An arginine juts from a helix of TsaB, a tRNA threonylcarbamoyladenosine biosynthesis protein, with a phenylalanine to one side and a stretch of glycines and nonpolar residues to the other. This surface is the site for our helical minibinder of 83 residues.

The target: MMNVLAVESSTKACSVSLRLGHECFTEFEMAPQQHANLMLTMVESVLANAGCDESSIDALAFSEGPGAFTGIRIAAGVVQGLALGWSKPVQAVSTLEAMAWQGFQQTGQSDWVALLDARMHEVYLQTCHIEAGILDSEQALLLSKQMAHEKITQAQVKNGIGDIQPVYPELAGGFGLWLDQYPSAEAIAMIAQQRPNNSYDLSQQLPMPVYLRNNVADKPKAV

The starting binder: MSKKEIRRKRSIKATRKYNKVISKAVKAYAKGRKDEEEVEDLIEEASEAYDKILEILLENPEDDEGFEELSDLLDEFLEELEE

Folding the sequences together gives this model.
Amino acid sequence: MMNVLAVESSTKACSVSLRLGHECFTEFEMAPQQHANLMLTMVESVLANAGCDESSIDALAFSEGPGAFTGIRIAAGVVQGLALGWSKPVQAVSTLEAMAWQGFQQTGQSDWVALLDARMHEVYLQTCHIEAGILDSEQALLLSKQMAHEKITQAQVKNGIGDIQPVYPELAGGFGLWLDQYPSAEAIAMIAQQRPNNSYDLSQQLPMPVYLRNNVADKPKAV
Amino acid sequence: MSKKEIRRKRSIKATRKYNKVISKAVKAYAKGRKDEEEVEDLIEEASEAYDKILEILLENPEDDEGFEELSDLLDEFLEELEE
């Protein structure tokens, strides 16, 4: 099982996780507007806590989005710079898949709808199935509240996870089980460990965020 | 210093500088000192400079002139965003 250093900053949460096989060292902060200042310090911290340096890392992973524009850009930039400087391959992981994986890990349930507040009465949505540790997902979508309600009803998936409950309680209320959670770098690292063939060299491609909404910094928010 | 060591050192330095530009741009918007368009333009320009630094370091990490020119451009963004 490969060793992965993952970064996650697509929401109000910012985290870094180092997985050395099954051992895990994670830094997680609710730190709006501080993502860039904290992320490299968190990287240093998880390596120090593990008593190792970058030579123990097989791959870097990052949340590609969807999510807050500046946070996604920070994660991609950090991974680009570290991967080049350390000569390590990289892997991109969906923010929404990370949350679905968290739901699976905590409950054992296979079917999840992950939802993030996309502002302006919209949500990011992805339907995920996890079976035998393999994550199989529909395409991530940007939907209006109304279209998200229709999508949830049609999918008939009982489990939901995300950050939208305070803003769209009716959408969270449509699930038999709702988990209020932000994505974590630990989930990113775990997914990356299960996908060794998704890692690539920077000479092959640059790590690129996924932007479902083309408005950068829609409003001055926690990001 | 080997090419690998130069690449490592310059890549980490550029990453820290780039992240600082992004952080200060977001703060400038949040404090009302720059509008949304000004911040978007600055972030895009800083990202282009950063991407070029990474290309230089990937291809020829010993290109002092190329590296310093783009690194100085990131410093100019930082000065523009002074607190």

Every structure and binding effect we will discuss is predicted by computation, and none has been measured in a laboratory.

That arginine is the target's R73, and the binder lays its first two helices across the surface around it. Each candidate makes one or two substitutions in the incumbent, the best design so far, and is compared with it.

## Candidate 1: D51A

We begin in the binder's second helix, where D51 forms a salt bridge with the target's R73. With D51A, the design scores far above the start and becomes the incumbent.

The alanine only grazes the target's Q80 and L206. Binder S47 loses its hydrogen bond to R73, while N19 gains one to the target's A36 backbone and E40 settles against the target's F69. Perhaps stripping water from the aspartate costs more than its salt bridge repays.

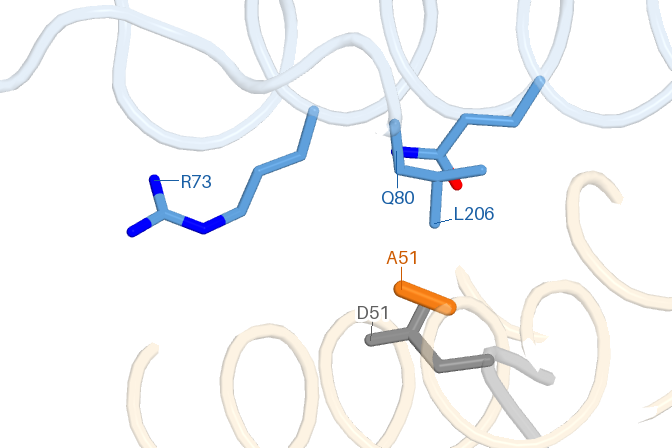
D51A near target R73, Q80 and L206, with the old side chain in gray, the new one in orange and target residues in blue. Dashes in these pictures mark polar contacts in a single prediction; only those that persist from model to model count as bonds in the text.

## Candidate 2: I43Q/Y50S

Binder I43 rests on the target's F69 and T70, while Y50 lies against the target's G77 and hydrogen-bonds to its backbone. I43Q/Y50S scores far below the incumbent.

The prediction cannot place this binder reliably, so there are no new contacts to read. Trading a nonpolar side chain and a ring for polar groups probably removes important packing, though we cannot divide the blame.

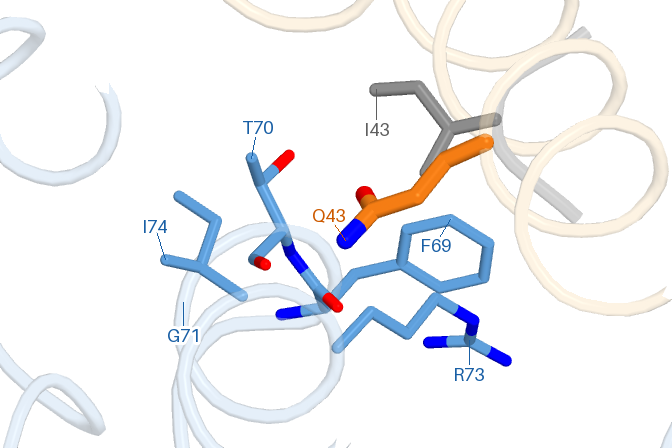
I43Q, with the variant laid onto the earlier pose, near target F69, T70, R73 and I74.

## Candidate 3: R8Y/E44W

In the first helix, binder R8 pairs with the target's E54 and leans on G85 and W86. The binder's E44 just brushes F69 and R73. This candidate lands far below the incumbent.

Tyrosine keeps the packing but cannot form the salt bridge, and tryptophan adds bulk with no firmer contact. Binder S47 regains its hydrogen bond as N19 loses its own. The missing charge pair is a plausible cause, but the tryptophan may contribute.

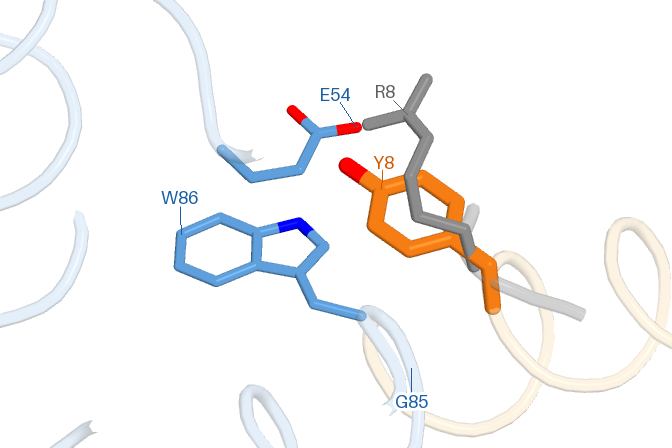
R8Y beside target E54, G85 and W86.

## Candidate 4: V26F/F67Q

Binder V26 sits against the target's Q33, and F67, in the third helix, has no lasting contact with the target. The pair of substitutions scores far below the incumbent.

F26 reaches the target's F69 and T70, and the pose shifts. The hydrogen bonds from binder N19 and S23 disappear, along with E40's packing on F69. The ring may be too large here, or Q67, still away from the target, may unsettle the binder's own fold.

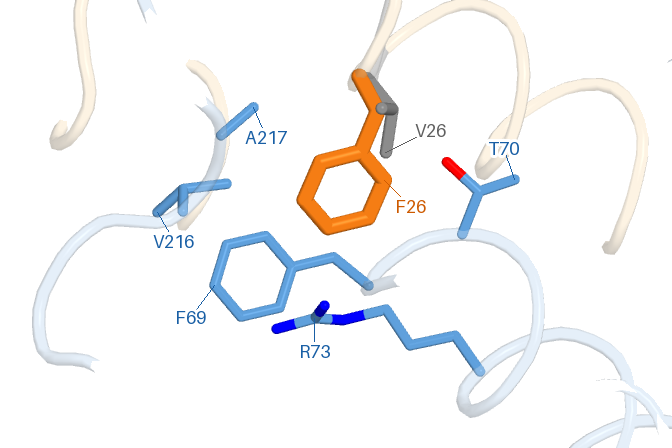
V26F, with the old binder laid onto the new pose, near target F69, T70 and R73.

## Candidate 5: L58K

Late in the second helix, binder L58 touches the target's L84 and L202. Lysine here takes the design far below the incumbent.

K58 finds no stable partner on the target. The likely trouble is bringing a charge, which prefers water, up to a patch of leucines.

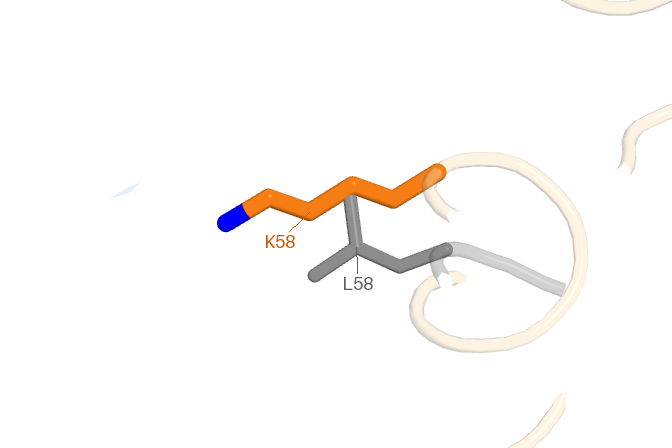
L58K, with the old binder laid onto the new pose and no target residue close enough to draw.

## Candidate 6: R8K/D63N

We return to binder R8, with its salt bridge to the target's E54 and packing on G85 and W86. D63 lies in a binder loop, without steady target contact. R8K/D63N scores above the incumbent and is carried forward.

Lysine retains the salt bridge and the contact with W86, and N63 stays clear of the target. The contacts do not explain the gain, and neither substitution can claim it alone.

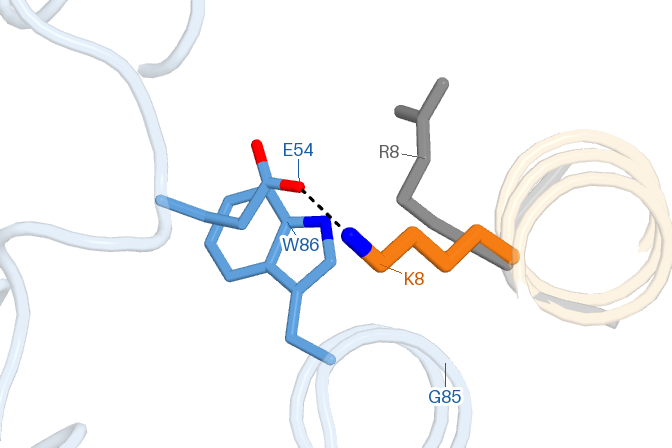
R8K beside target E54, G85 and W86.

## Candidate 7: V26N

This time the binder's V26, which rests on the target's Q33, changes by itself. The result scores below the incumbent.

Asparagine only skims Q33 and T70. It is close to valine in size but polar, so it probably gives up nonpolar packing without earning a hydrogen bond in return.

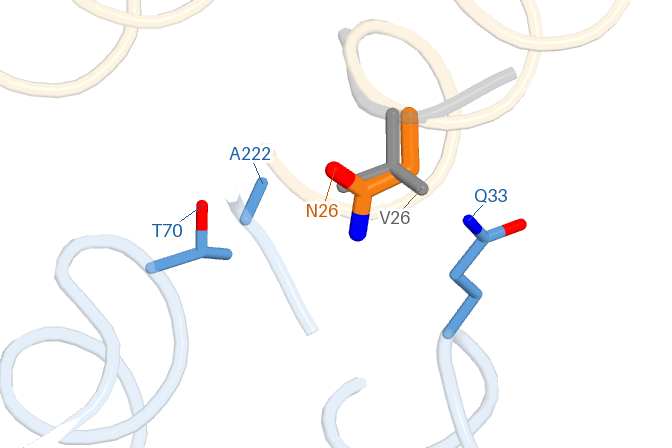
V26N near target Q33, T70 and A222.

## Candidate 8: R7K/V26A

Binder R7 makes glancing contact with the target's L84, and V26 again starts against Q33. Together, the substitutions score below the incumbent.

K7 lies on L84 and hydrogen-bonds to the target's S87, while A26 scarcely reaches T70. Binder S11, Y18 and N19 lose hydrogen bonds to the target's backbone, although S47 and Y50 gain hydrogen bonds. Alanine may be too small to replace valine, but its effect is not isolated.

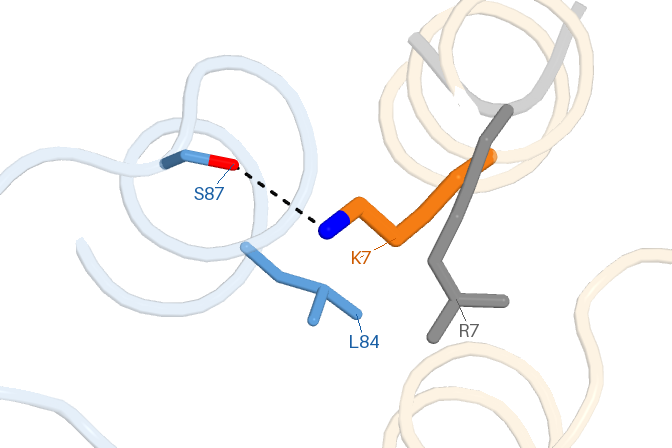
R7K beside target L84 and S87.

## Candidate 9: T15S/Y18I

Midway along the first helix, binder T15 contacts the target's L40 and V78. Y18 covers the target's G77 and hydrogen-bonds to the backbone of R73. The candidate comes in below the incumbent.

S15 finds the G77 backbone, but I18 has no steady hold on the target. Binder R7, S11 and I12 gain packing, while N19, S47 and L58 lose contacts. A glycine leaves room for a flat ring against a helix, so losing the tyrosine is a reasonable suspect.

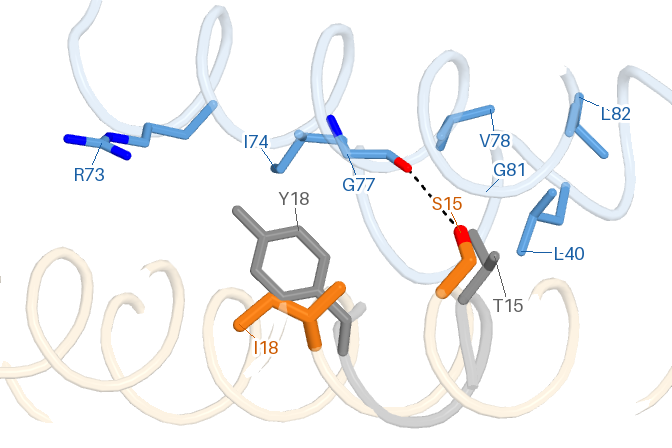
T15S/Y18I near target L40, R73, G77 and V78.

## Candidate 10: R16H/E36K

Binder R16 lies on the target's L40 and forms a salt bridge with the target's E44, while binder E36 pairs with the target's R119. R16H/E36K scores far below the incumbent.

The binder adopts a different pose. H16 loses steady contact, and K36 now meets the target's L40, T41 and E44, taking over the salt bridge to E44. Removing both original charge pairs, and putting a positive charge where R119 would repel it, probably undoes the earlier arrangement.

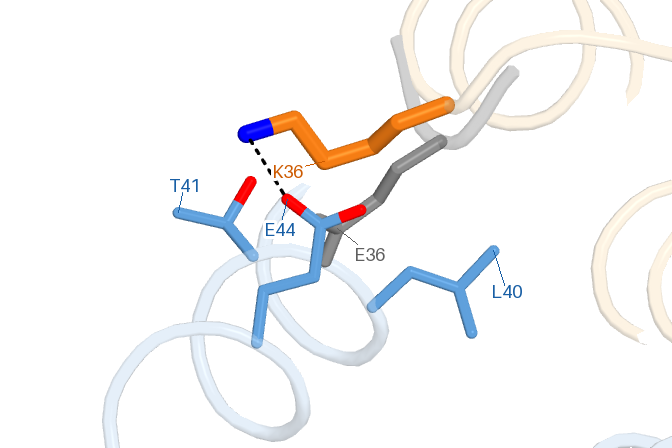
E36K, with the old binder laid onto the new pose, near target L40, T41 and E44.

## Candidate 11: N19L/Y50H

Binder N19 touches the target's A36 and hydrogen-bonds to its backbone, and Y50 does the same with G77. This pair scores above the incumbent and replaces it.

L19 nestles among the target's A36, L40, I74 and V78. H50 keeps a ring on G77 and hydrogen-bonds to Q80. Binder R7, S11 and L54 gain packing, while T15 loses its own and S11 loses a hydrogen bond to the G85 backbone. Leucine seems well suited to this nonpolar hollow, though histidine may share the credit.

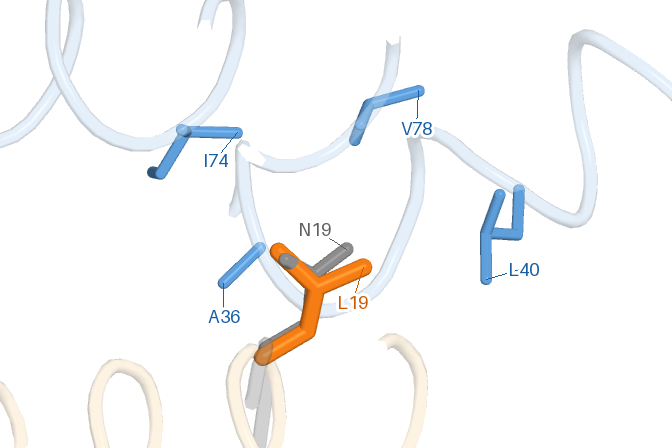
N19L among target A36, L40, I74 and V78.

## Candidate 12: S23A/Y29Q

Binder S23 hydrogen-bonds to the target's N37, whereas Y29 has no regular partner on the target. The candidate scores about level with the incumbent, which stays.

A23 lightly touches A36 and N37, and Q29 remains out of contact. The hydrogen bond appears dispensable, unless the two changes offset each other.

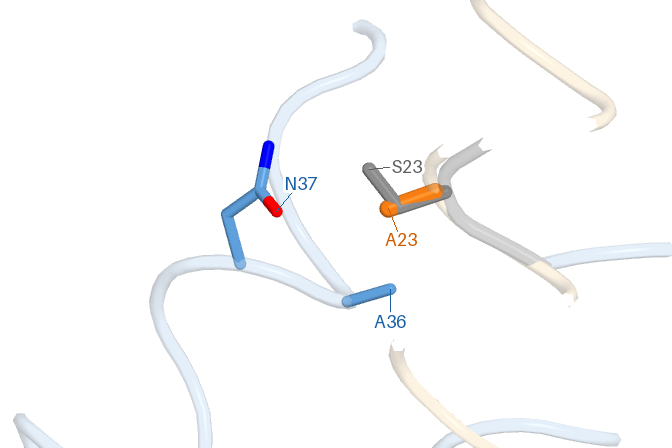
S23A beside target A36 and N37.

## Candidate 13: L58A

In the incumbent, binder L58 rests on the target's L84 and S203. Alanine scores much the same, and the leucine is kept.

A58 only grazes L84. Binder L57 also slips off L84, and Y18 loses its hydrogen bond to the R73 backbone. Since this much can go at no evident cost, the earlier lysine probably suffered from what it introduced more than from the missing leucine.

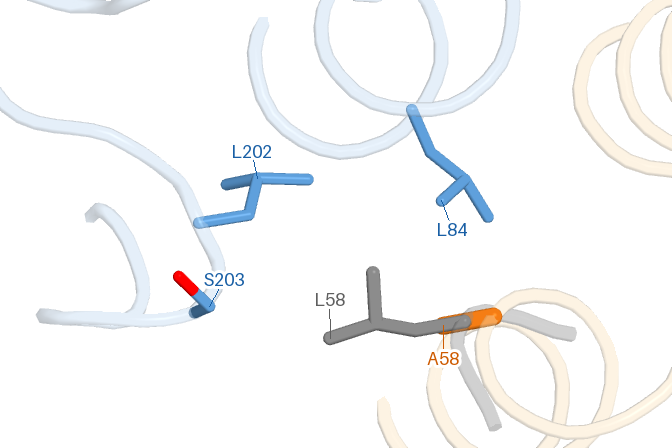
L58A near target L84, L202 and S203.

## Candidate 14: S23A

Now binder S23, the hydrogen-bond partner of the target's N37, changes alone. Its score is on a par with the incumbent's, and the serine stays.

Again alanine just brushes A36 and N37. The hydrogen bond seems to add little, perhaps because water serves N37 equally well.

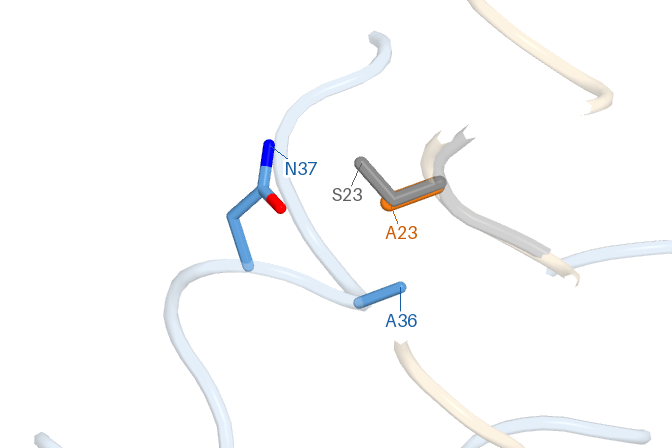
S23A on its own, beside target A36 and N37.

## Candidate 15: N60D

N60 sits in a binder loop with no persistent target contact. N60D scores about even with the incumbent and is not adopted.

Aspartate does not engage the target either, so its charge presumably stays in water.

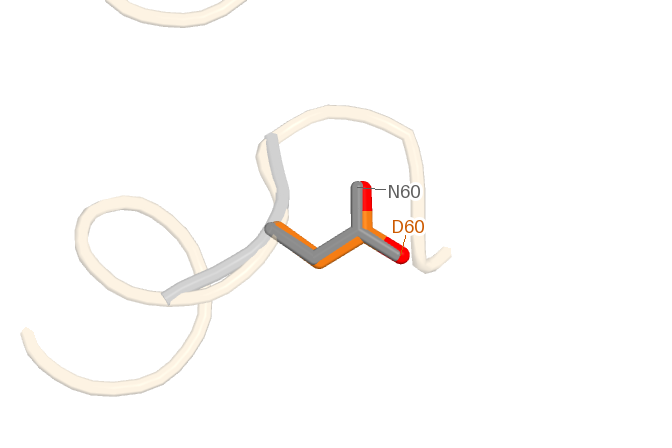
N60D, with no target residue close enough to draw.

## Candidate 16: D41G

Binder D41 belongs to the second helix and makes no steady contact with the target. Glycine leaves the score essentially unchanged, and the incumbent stands.

G41 is also out of contact, while binder Y29 picks up the target's V223. Glycine often weakens a helix, but no net penalty shows here.

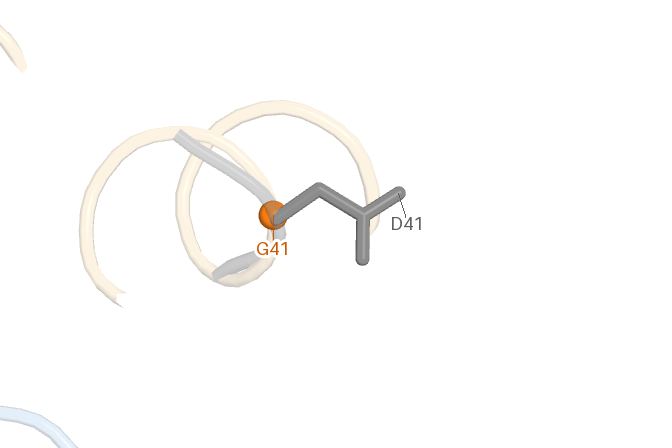
D41G, with no target residue near enough to be shown.

## Candidate 17: Y29Q/L58A

Binder Y29 has no settled target contact, and L58 lies against the target's L84 and S203. Changing both scores about the same as the incumbent, so neither change is kept.

Q29 stays free and A58 meets the target's L202. Binder S47 gains packing on R73, and A51 and E55 on L206, while R7 leaves L84 and L54 leaves G81. These small exchanges apparently balance out.

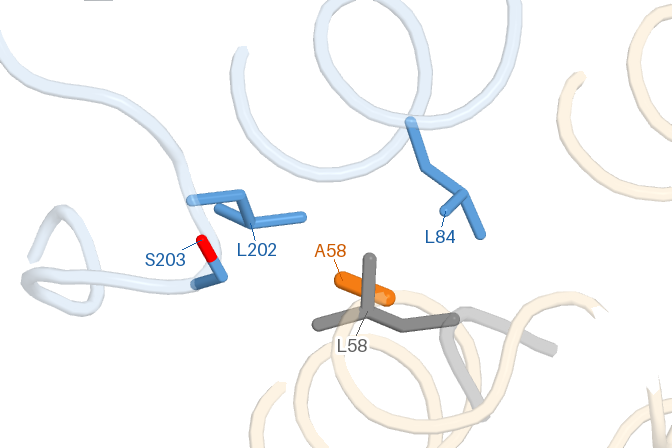
L58A near target L84, L202 and S203.

## Candidate 18: S11L

Binder S11 hydrogen-bonds to the backbone of the target's G81 and touches L84. With leucine, the design scores far below the incumbent.

L11 keeps the L84 contact but cannot make the hydrogen bond. Binder R7, Y18 and L54 lose contacts too, although V26 gains one with the target's T70. Serine fits close to the target's backbone, and the larger leucine probably pries the helices apart.

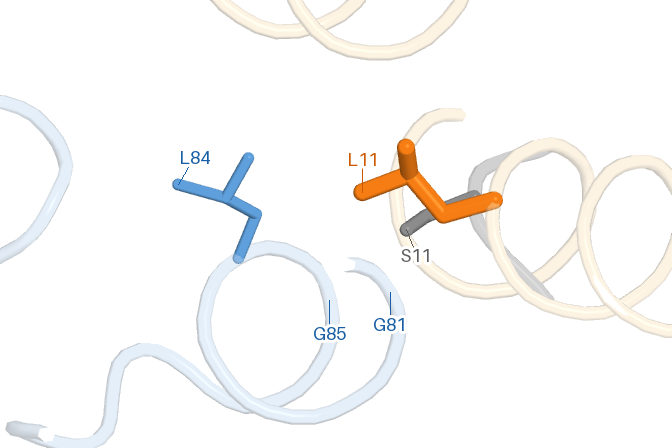
S11L beside target G81, L84 and G85.

## What the target asks of a binder

The best design is candidate 11, carrying R8K/N19L/Y50H/D51A/D63N. It scores far above the start, and its interface is predicted with confidence.

Its sequence: MSKKEIRKKRSIKATRKYLKVISKAVKAYAKGRKDEEEVEDLIEEASEAHAKILEILLENPENDEGFEELSDLLDEFLEELEE

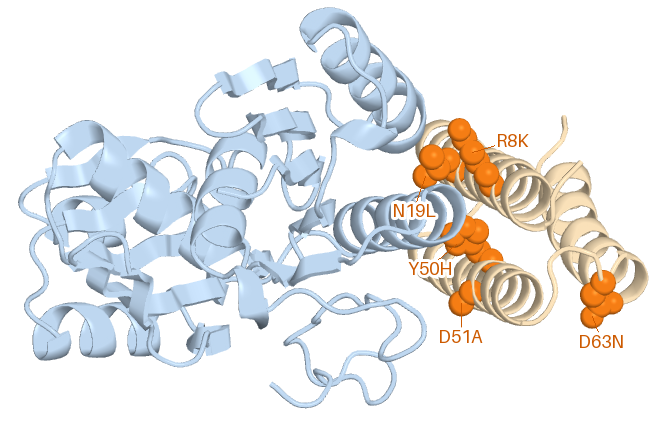
The whole final complex, with the target in pale blue, the binder in pale orange and side chains that differ from the start as orange spheres.

The predictions favor nonpolar packing through the center: binder L19 and I22 around the target's A36 and I74, I43 on F69 and T70, and L54 and L57 by L84. Along the target's glycines they favor rings at binder positions 18 and 50 over G77, and a small hydrogen-bonding serine at 11 against G81. Position 51 does far better with alanine than aspartate, despite the nearby R73, and valine is the best residue tried at 26.

Around that center, the favored designs keep complementary charges: binder K8 with the target's E54, R16 with the target's E44, and E36 with the target's R119. The evidence for these pairs, the rings and positions 19 and 43 comes from double substitutions, so individual contributions remain uncertain, while I22, L54 and L57 are never varied.

Binder positions 23, 29, 41 and 60 tolerate the changes tried, and 58 accepts alanine. The predictions argue against bulk at 11, lysine at 58, asparagine at 26, and disrupting the charge pairs that appear to hold the pose.